# Edits to a nanobody against a Caballeronia host attachment protein

The target was a host attachment protein from an unclassified Caballeronia, possibly a single domain of it. The site lay mainly on beta strands bearing hydrophobic and charged side chains, with adjoining loops.

Target sequence: MTAITWVLAADDSRARIFETRGLKLDLRQIEELRNPAPRAPQSNERDRQFAKTVAEMLERSRVNHRFDRLRLAVEPRFLGTLREYLSIEIQKLVHEDASEDSAGMSARRPF

Starting nanobody sequence: QVQLQESGGGLVQPGGSLRLSCAASGTISSINLMGWYRQAPGKERELVASILGGRYKLYAESVEGRFTISRDNVKNTLYLQMNSLKPEDTAMYYCRDEDSDSWGQGTQVTVSS

Co-folded model of the target and the binder:
Amino acid sequence: MTAITWVLAADDSRARIFETRGLKLDLRQIEELRNPAPRAPQSNERDRQFAKTVAEMLERSRVNHRFDRLRLAVEPRFLGTLREYLSIEIQKLVHEDASEDSAGMSARRPF
Amino acid sequence: QVQLQESGGGLVQPGGSLRLSCAASGTISSINLMGWYRQAPGKERELVASILGGRYKLYAESVEGRFTISRDNVKNTLYLQMNSLKPEDTAMYYCRDEDSDSWGQGTQVTVSS
Repeated sequence: MTAITWVLAADDSRARIFETRGLKLDLRQIEELRNPAPRAPQSNERDRQFAKTVAEMLERSRVNHRFDRLRLAVEPRFLGTLREYLSIEIQKLVHEDASEDSAGMSARRPF
Repeated sequence: QVQLQESGGGLVQPGGSLRLSCAASGTISSINLMGWYRQAPGKERELVASILGGRYKLYAESVEGRFTISRDNVKNTLYLQMNSLKPEDTAMYYCRDEDSDSWGQGTQVTVSS
């Protein structure tokens, strides 16, 4: 049985879900959410509402057993907002493994 | 529409290294899916590496552990660091923005035995 990994790529305007099983070089977009609110200066409530929407979609998908693992490829500012709304169950599924960083190499992280 | 321009190709000996660059014009979202492809003469173009959100990286099995994809959102540039090069890595290398389906013109990498 091959574990299903979802990769969330998101910023304050879009959230994209990619799926892979990790056995092939195959990363396929399966869903996209767009923030319906137009971007404006000082739009913290806009960002919070979108983060709630994304977190709710992830929780629904978790309950429906759509994925086994979650990777976050989220723009750093929006990631801070999003983490406030992720359920504990979703947070347990987040994988942060970066094999190149385990050998004491230069501290390069994708985010 | 994004326009892409590769550079950094050349002739190297086996075991050598090259760093490919792909400069993008126009707006590229930090969460675009981007990738490097290659095509050897008489073969189909194949995906070598992809990067999503500047963080999530996938590699073809044949290059795993030797190649590293990365992206600099400030410079709007995609990179491919190629180490331990082999003759079978000889190909034209292309960068692609998957979201706009934009391709560069390619840069030649030749690894002579």

Numbering runs sequentially along each chain and follows no antibody scheme. All structures and effects on binding were computed by a predictive model, and none was measured. Each candidate was compared with the parent sequence, the best design up to that point. Edited positions always belong to the binder.

1. The edits were I to L at position 31 in CDR1 and L to A at position 58 in CDR2. I31 had rested against target A9, A10, R14 and R16, with a backbone hydrogen bond to R16, while L58 had contacted target L25 and L27. Predicted affinity increased, and this candidate became the parent sequence. L31 kept the backbone bond and exchanged packing against target R16 for D11, and A58 met target K24 and L25. Binder Y56 gained a hydrogen bond to the target K24 backbone, while binder N32 lost one to target R14. Neither edit could be credited alone.

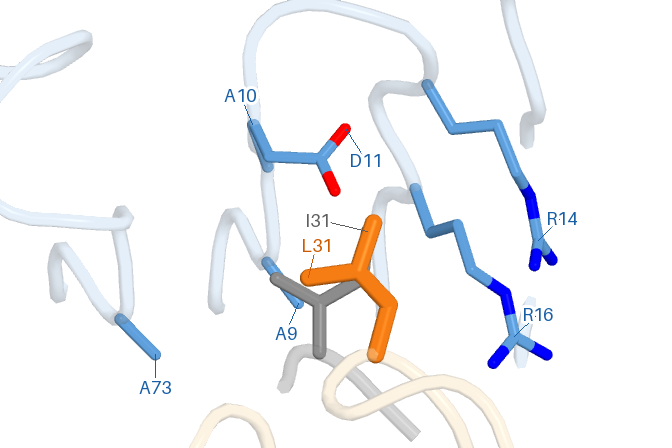
I to L at position 31, with the old side chain gray, the new one orange and target residues, including A9, D11 and R16, blue. Each close-up shows one of several predicted models, with close polar atoms joined by dashes; only those that persist from model to model count as bonds in the text.

2. Two CDR2 edits were combined, Y to F at position 56 and Y to L at position 59. Y56 had contacted target V7, L27 and R71 and bonded to the K24 backbone, whereas Y59 had only grazed target L25. The candidate scored below the parent sequence. F56 retained the packing without the hydrogen bond, and L59 remained peripheral. Losing the hydroxyl at 56 may have mattered, but its effect was not isolated.

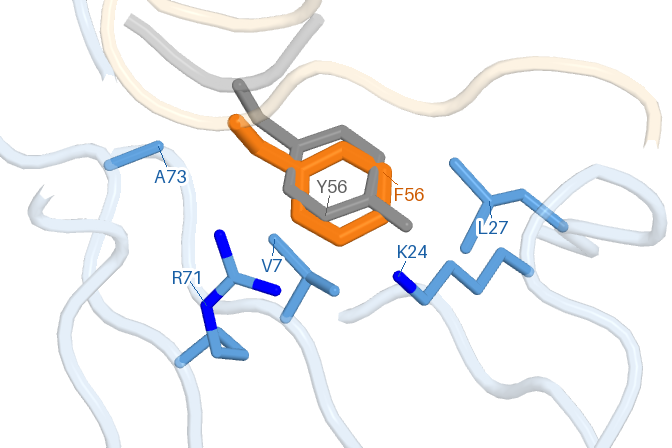
Y to F at position 56, with target V7, K24, L27 and R71.

3. The edit was G to A at position 53 in CDR2, where glycine had made marginal contact with target A73. The modelled interface improved, and the edit was carried forward. A53 lightly touched target A9 and A73, and binder R55 gained packing against target A73 and V74, although binder Y56 lost its bond to target K24. The methyl group may have filled a small gap or steadied the loop.

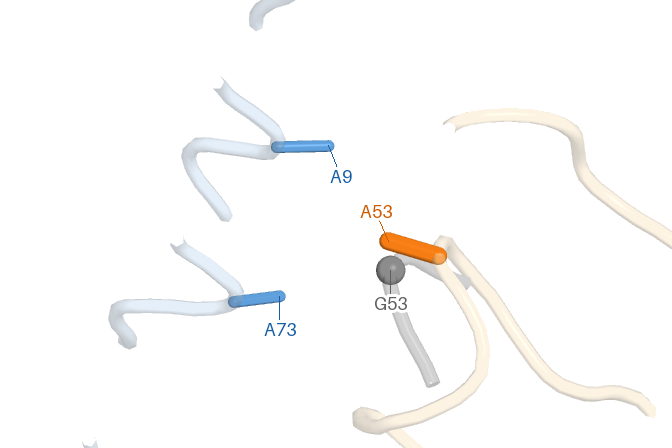
G to A at position 53, beside target A9 and A73.

4. This candidate paired L to W at position 31 with R to Y at position 55 in CDR2. L31 had lain against target A9, A10, D11 and R14, and R55 along target A73, V74 and P76. It came out far behind in the prediction. W31 traded target R14 for E75 and hydrogen-bonded to D11, while Y55 kept only target A73. Either ring could have been a poor fit.

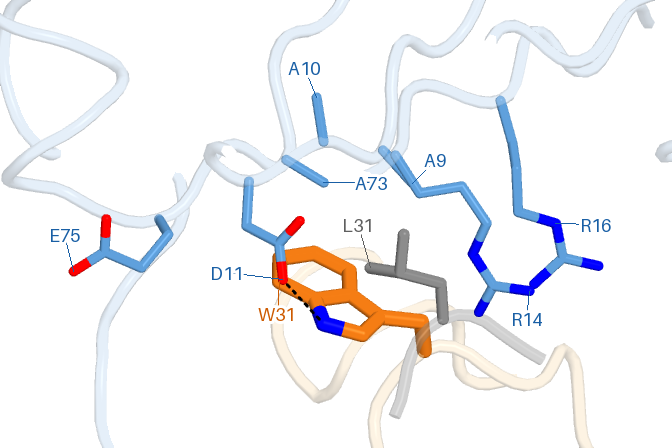
L to W at position 31, with target A9, D11, R14 and E75.

5. The edits were R to V at position 55 and Y to A at position 59. R55 had spanned target A73, V74 and P76, and Y59 had brushed target L25. Predicted affinity decreased. V55 contacted target A73 and F111, and A59 stayed marginal. Valine was plausibly too short to cover the same surface as arginine, though the second edit may have contributed.

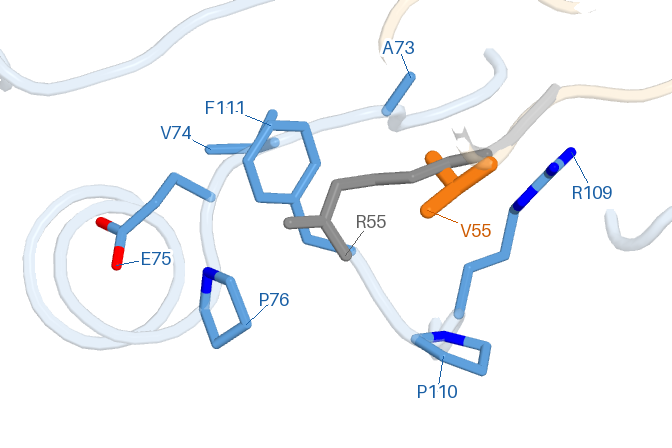
R to V at position 55, with target A73, V74, P76 and F111.

6. L to K at position 33 in CDR1 accompanied S to P at position 50 in CDR2. L33 had lightly touched target R16, F18 and L27, and S50 had skimmed target L25. The candidate scored about level with the parent sequence, which was retained. K33 lay against target F18 and L27 and hydrogen-bonded to the L27 backbone, and P50 met target L25. These gains were perhaps offset because binder S29, R55 and A58 lost contacts with target R14, V74 and L25, respectively.

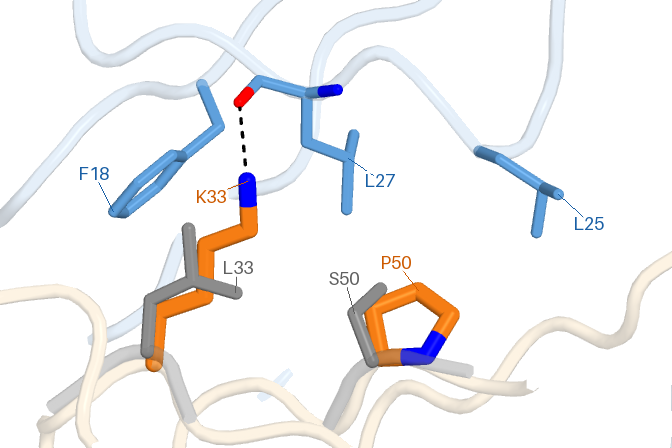
L to K at position 33 and S to P at position 50, with target F18, L25 and L27.

7. The edit L to G at position 33 removed a side chain in faint contact with target R16, F18 and L27. The candidate was expected to be a much weaker binder, and no reliable bound arrangement emerged. Such light contacts did not explain the loss. Leucine may have supported the shape of CDR1 in a way that flexible glycine could not.

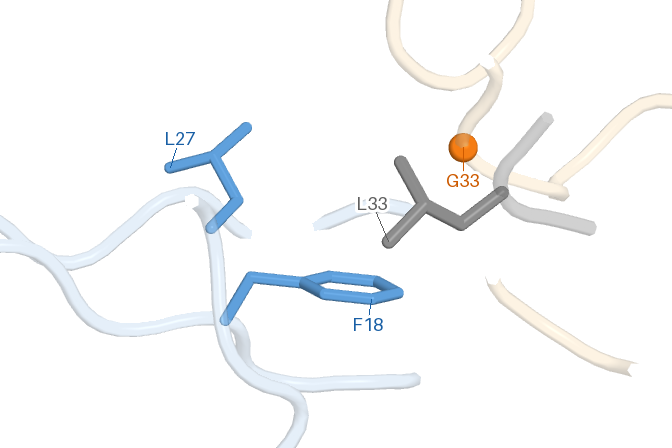
L to G at position 33, near target F18 and L27.

8. The edit was L to Y at position 31, where leucine had contacted target A9, A10, D11 and R14 and bonded through its backbone to R16. Predicted affinity decreased sharply, and the nanobody could not be placed with confidence. Together with the tryptophan candidate, this suggested that the alanine-lined patch accommodated aliphatic side chains better than large rings.

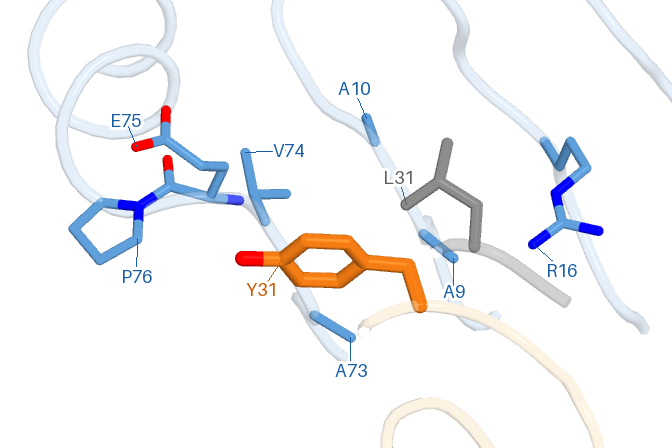
L to Y at position 31, with target A9, A10, R16 and E75.

9. Y to N at position 59 replaced a ring that had only grazed target L25. The prediction was essentially unchanged, and the edit was not kept. N59 made similarly slight contact, suggesting that the ring contributed little.

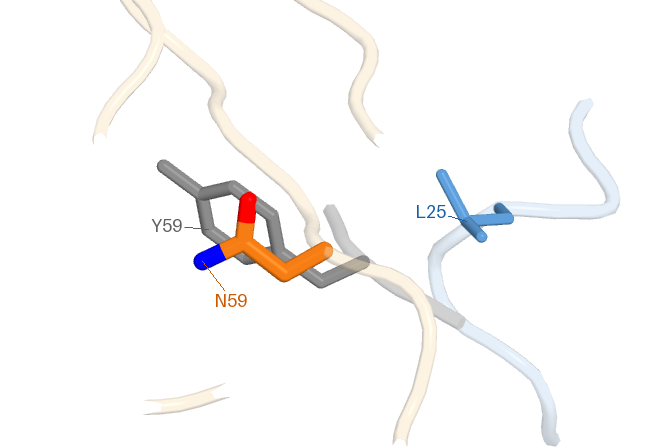
Y to N at position 59, beside target L25.

10. The edit was D to Q at position 99 in CDR3, where aspartate had formed a salt bridge with target R16. The modelled interface deteriorated. Q99 instead contacted target F18 and hydrogen-bonded to target Q29. Binder N32 gained a bond to target R16, but binder L31 lost its own, along with its packing against target D11. The negative charge had probably helped hold that arginine in place for CDR1.

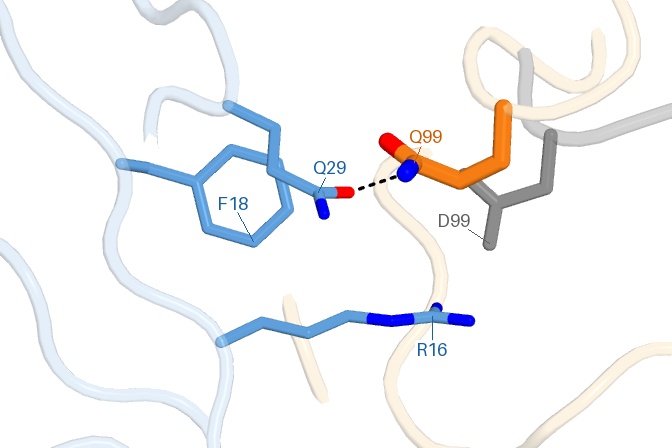
D to Q at position 99, with target R16, F18 and Q29.

11. L to E at position 52 altered a CDR2 residue seated on target V7, A9 and F18. The candidate scored far below the parent sequence and gave no dependable model of the complex. Burying a carboxylate against this hydrophobic strand surface was probably costly.

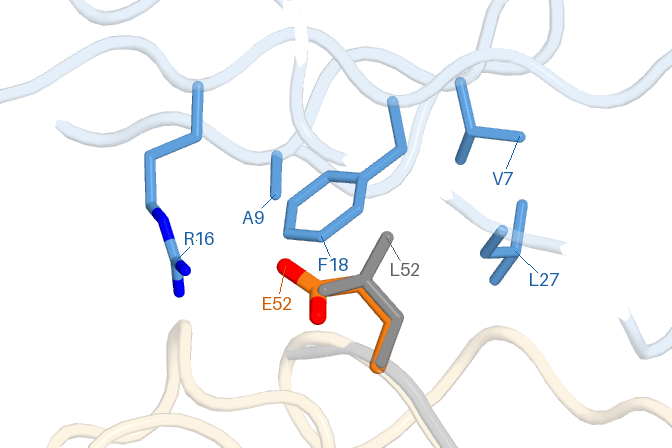
L to E at position 52, overlaid on the parent sequence's pose, with target V7, A9 and F18.

12. The edit was Y to T at position 59, where tyrosine had sat at the fringe of target L25. Predicted affinity stayed about the same, and the parent sequence stood. T59 was just as peripheral, which probably explained the tolerance.

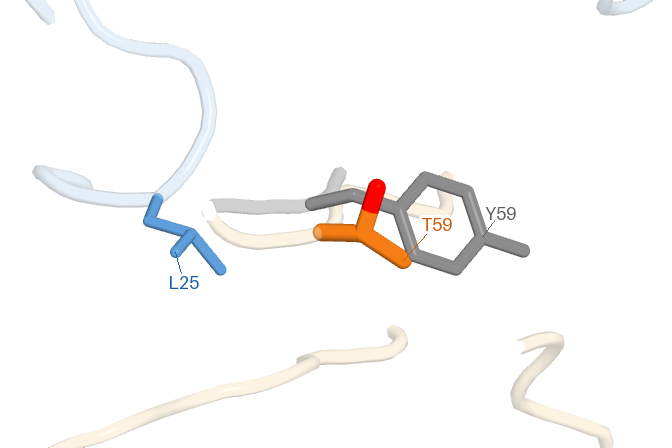
Y to T at position 59, beside target L25.

13. A to D at position 53 changed a residue in light contact with target A9 and A73. The candidate came out far behind in the prediction. D53 pressed against target A73 and the nanobody shifted. Target R14 exchanged binder S29 and L31 for N32 and D99 as partners, and binder L47 left target L25. This tight nonpolar spot apparently could not accept a larger, charged group.

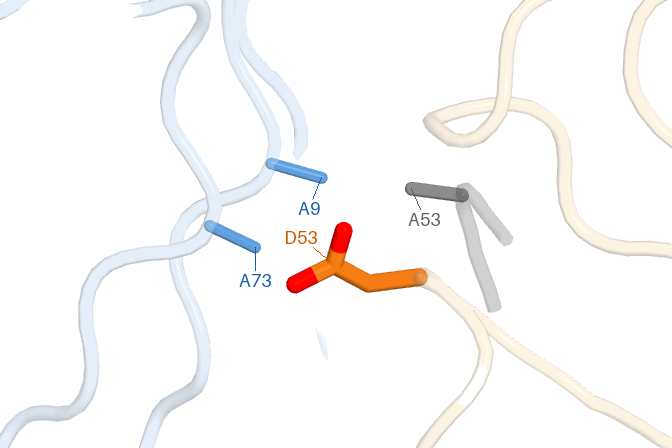
A to D at position 53, with target A9 and A73.

14. The edit was Y to V at position 56, whose ring had lain against target V7, L27 and R71. The modelled interface deteriorated greatly. V56 contacted target V7 and A73, while binder L52 picked up target L27. A short, branched side chain seemed unable to match the ring's reach.

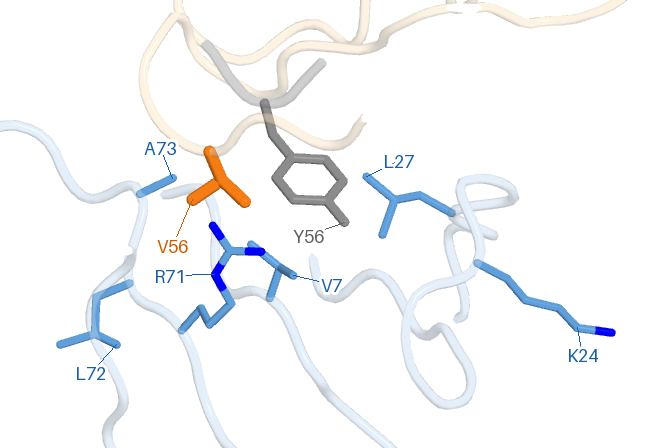
Y to V at position 56, with target V7, L27, R71 and A73.

15. Y to W at position 59 enlarged a residue that had scarcely met target L25. The candidate was expected to be a weaker binder. W59 reached target G104 and S106, the nanobody moved, and binder A58 lost contact with target K24. The new contacts may have drawn the binder away from a better fit.

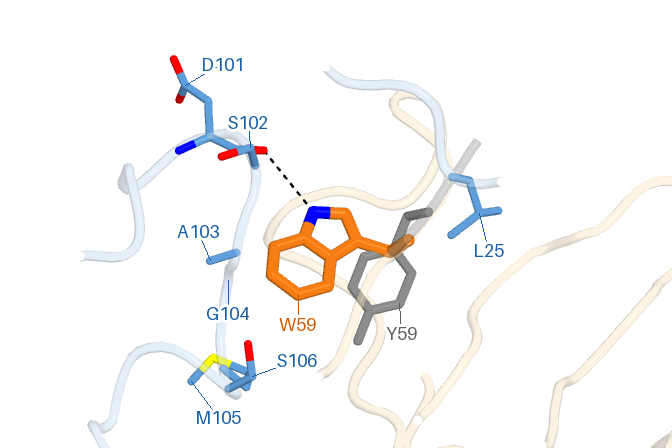
Y to W at position 59, with target L25, G104 and S106.

16. The edit was A to W at position 58, where alanine had nestled against target K24 and L25. Predicted affinity decreased steeply. W58 contacted target L25 and L27, as the original leucine had. Its bulk likely prevented a close approach to the target loop around K24.

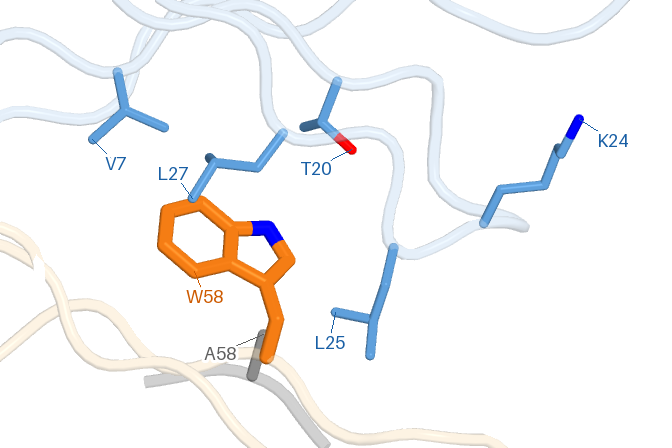
A to W at position 58, with target K24, L25 and L27.

17. Y to H at position 56 exchanged the ring that had contacted target V7, L27 and R71. The candidate scored roughly even with the parent sequence and was not adopted. H56 kept only target V7, while binder A53 settled against target A9. Contacts alone did not explain why histidine fared better than valine, but a flat ring with a polar group may have suited the position.

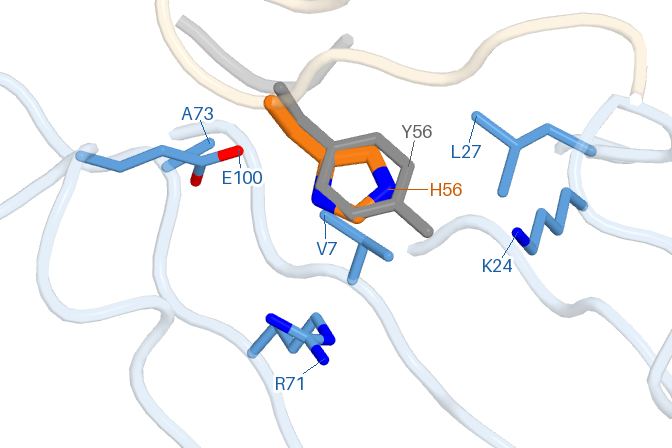
Y to H at position 56, with target V7, L27 and R71.

18. The edit was S to Y at position 30 in CDR1, where serine had just brushed target D11. The candidate came out behind in the prediction. Y30 reached target E75 and binder A53 closed on target A73, but binder R55 lost target V74. The added ring may have disturbed the fit of neighbouring CDR2.

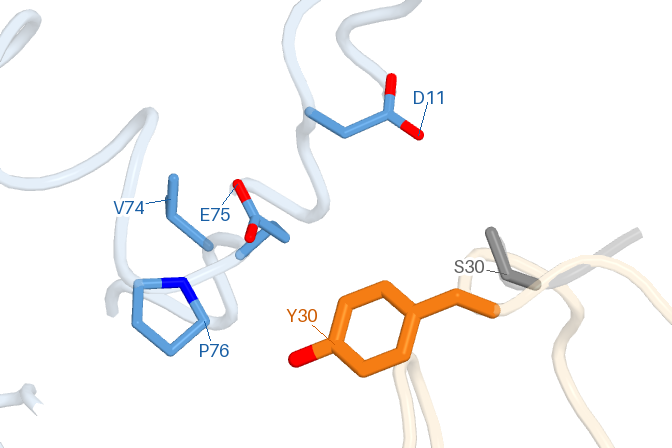
S to Y at position 30, with target D11, V74 and E75.

19. G to L at position 54 was combined with Y to F at position 59, both in CDR2. G54 had made no consistent target contact, and Y59 had grazed target L25. Predicted affinity was little changed, and neither edit was kept. Binder A53 gained packing against target A9, but both edited residues stayed peripheral, probably explaining the tolerance.

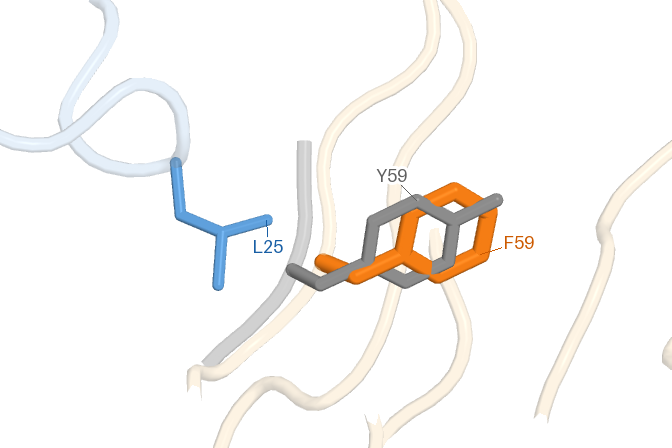
Y to F at position 59, beside target L25.

The best design overall was candidate 3, carrying I to L at position 31, G to A at position 53 and L to A at position 58. It was expected to be a much stronger binder than the starting nanobody, and its interface was modelled with confidence.

Final sequence: QVQLQESGGGLVQPGGSLRLSCAASGTISSLNLMGWYRQAPGKERELVASILAGRYKAYAESVEGRFTISRDNVKNTLYLQMNSLKPEDTAMYYCRDEDSDSWGQGTQVTVSS

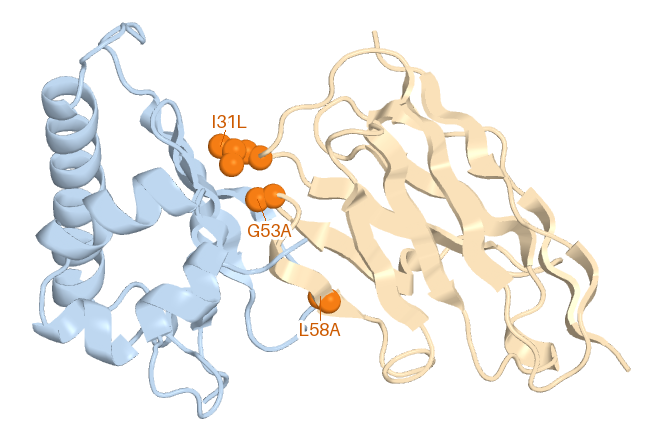
The final complex, with the target pale blue, the binder pale orange and side chains differing from the start as orange spheres.

The predictions favored a hydrophobic centre, with binder L31 against target A9 and A10 and binder L52 against target V7, A9 and F18. Beside it, tyrosine or histidine suited position 56, and the long binder R55 covered target A73 to P76. Alanine was preferred at the close-fitting positions 53 and 58, and framework L47 on the binder met target L25. Polar contacts bordered this centre: binder D99 and E64 formed salt bridges with target R16 and K24, respectively, and binder S29 hydrogen-bonded to target R14.

The predictions argued against acidic residues at binder positions 52 and 53, large rings at 30, 31 and 58, glycine at 33, valine at 56 and removal of the charge at 99. Position 59 tolerated several side chains without gain, but tryptophan there was disfavored even though it made new contacts.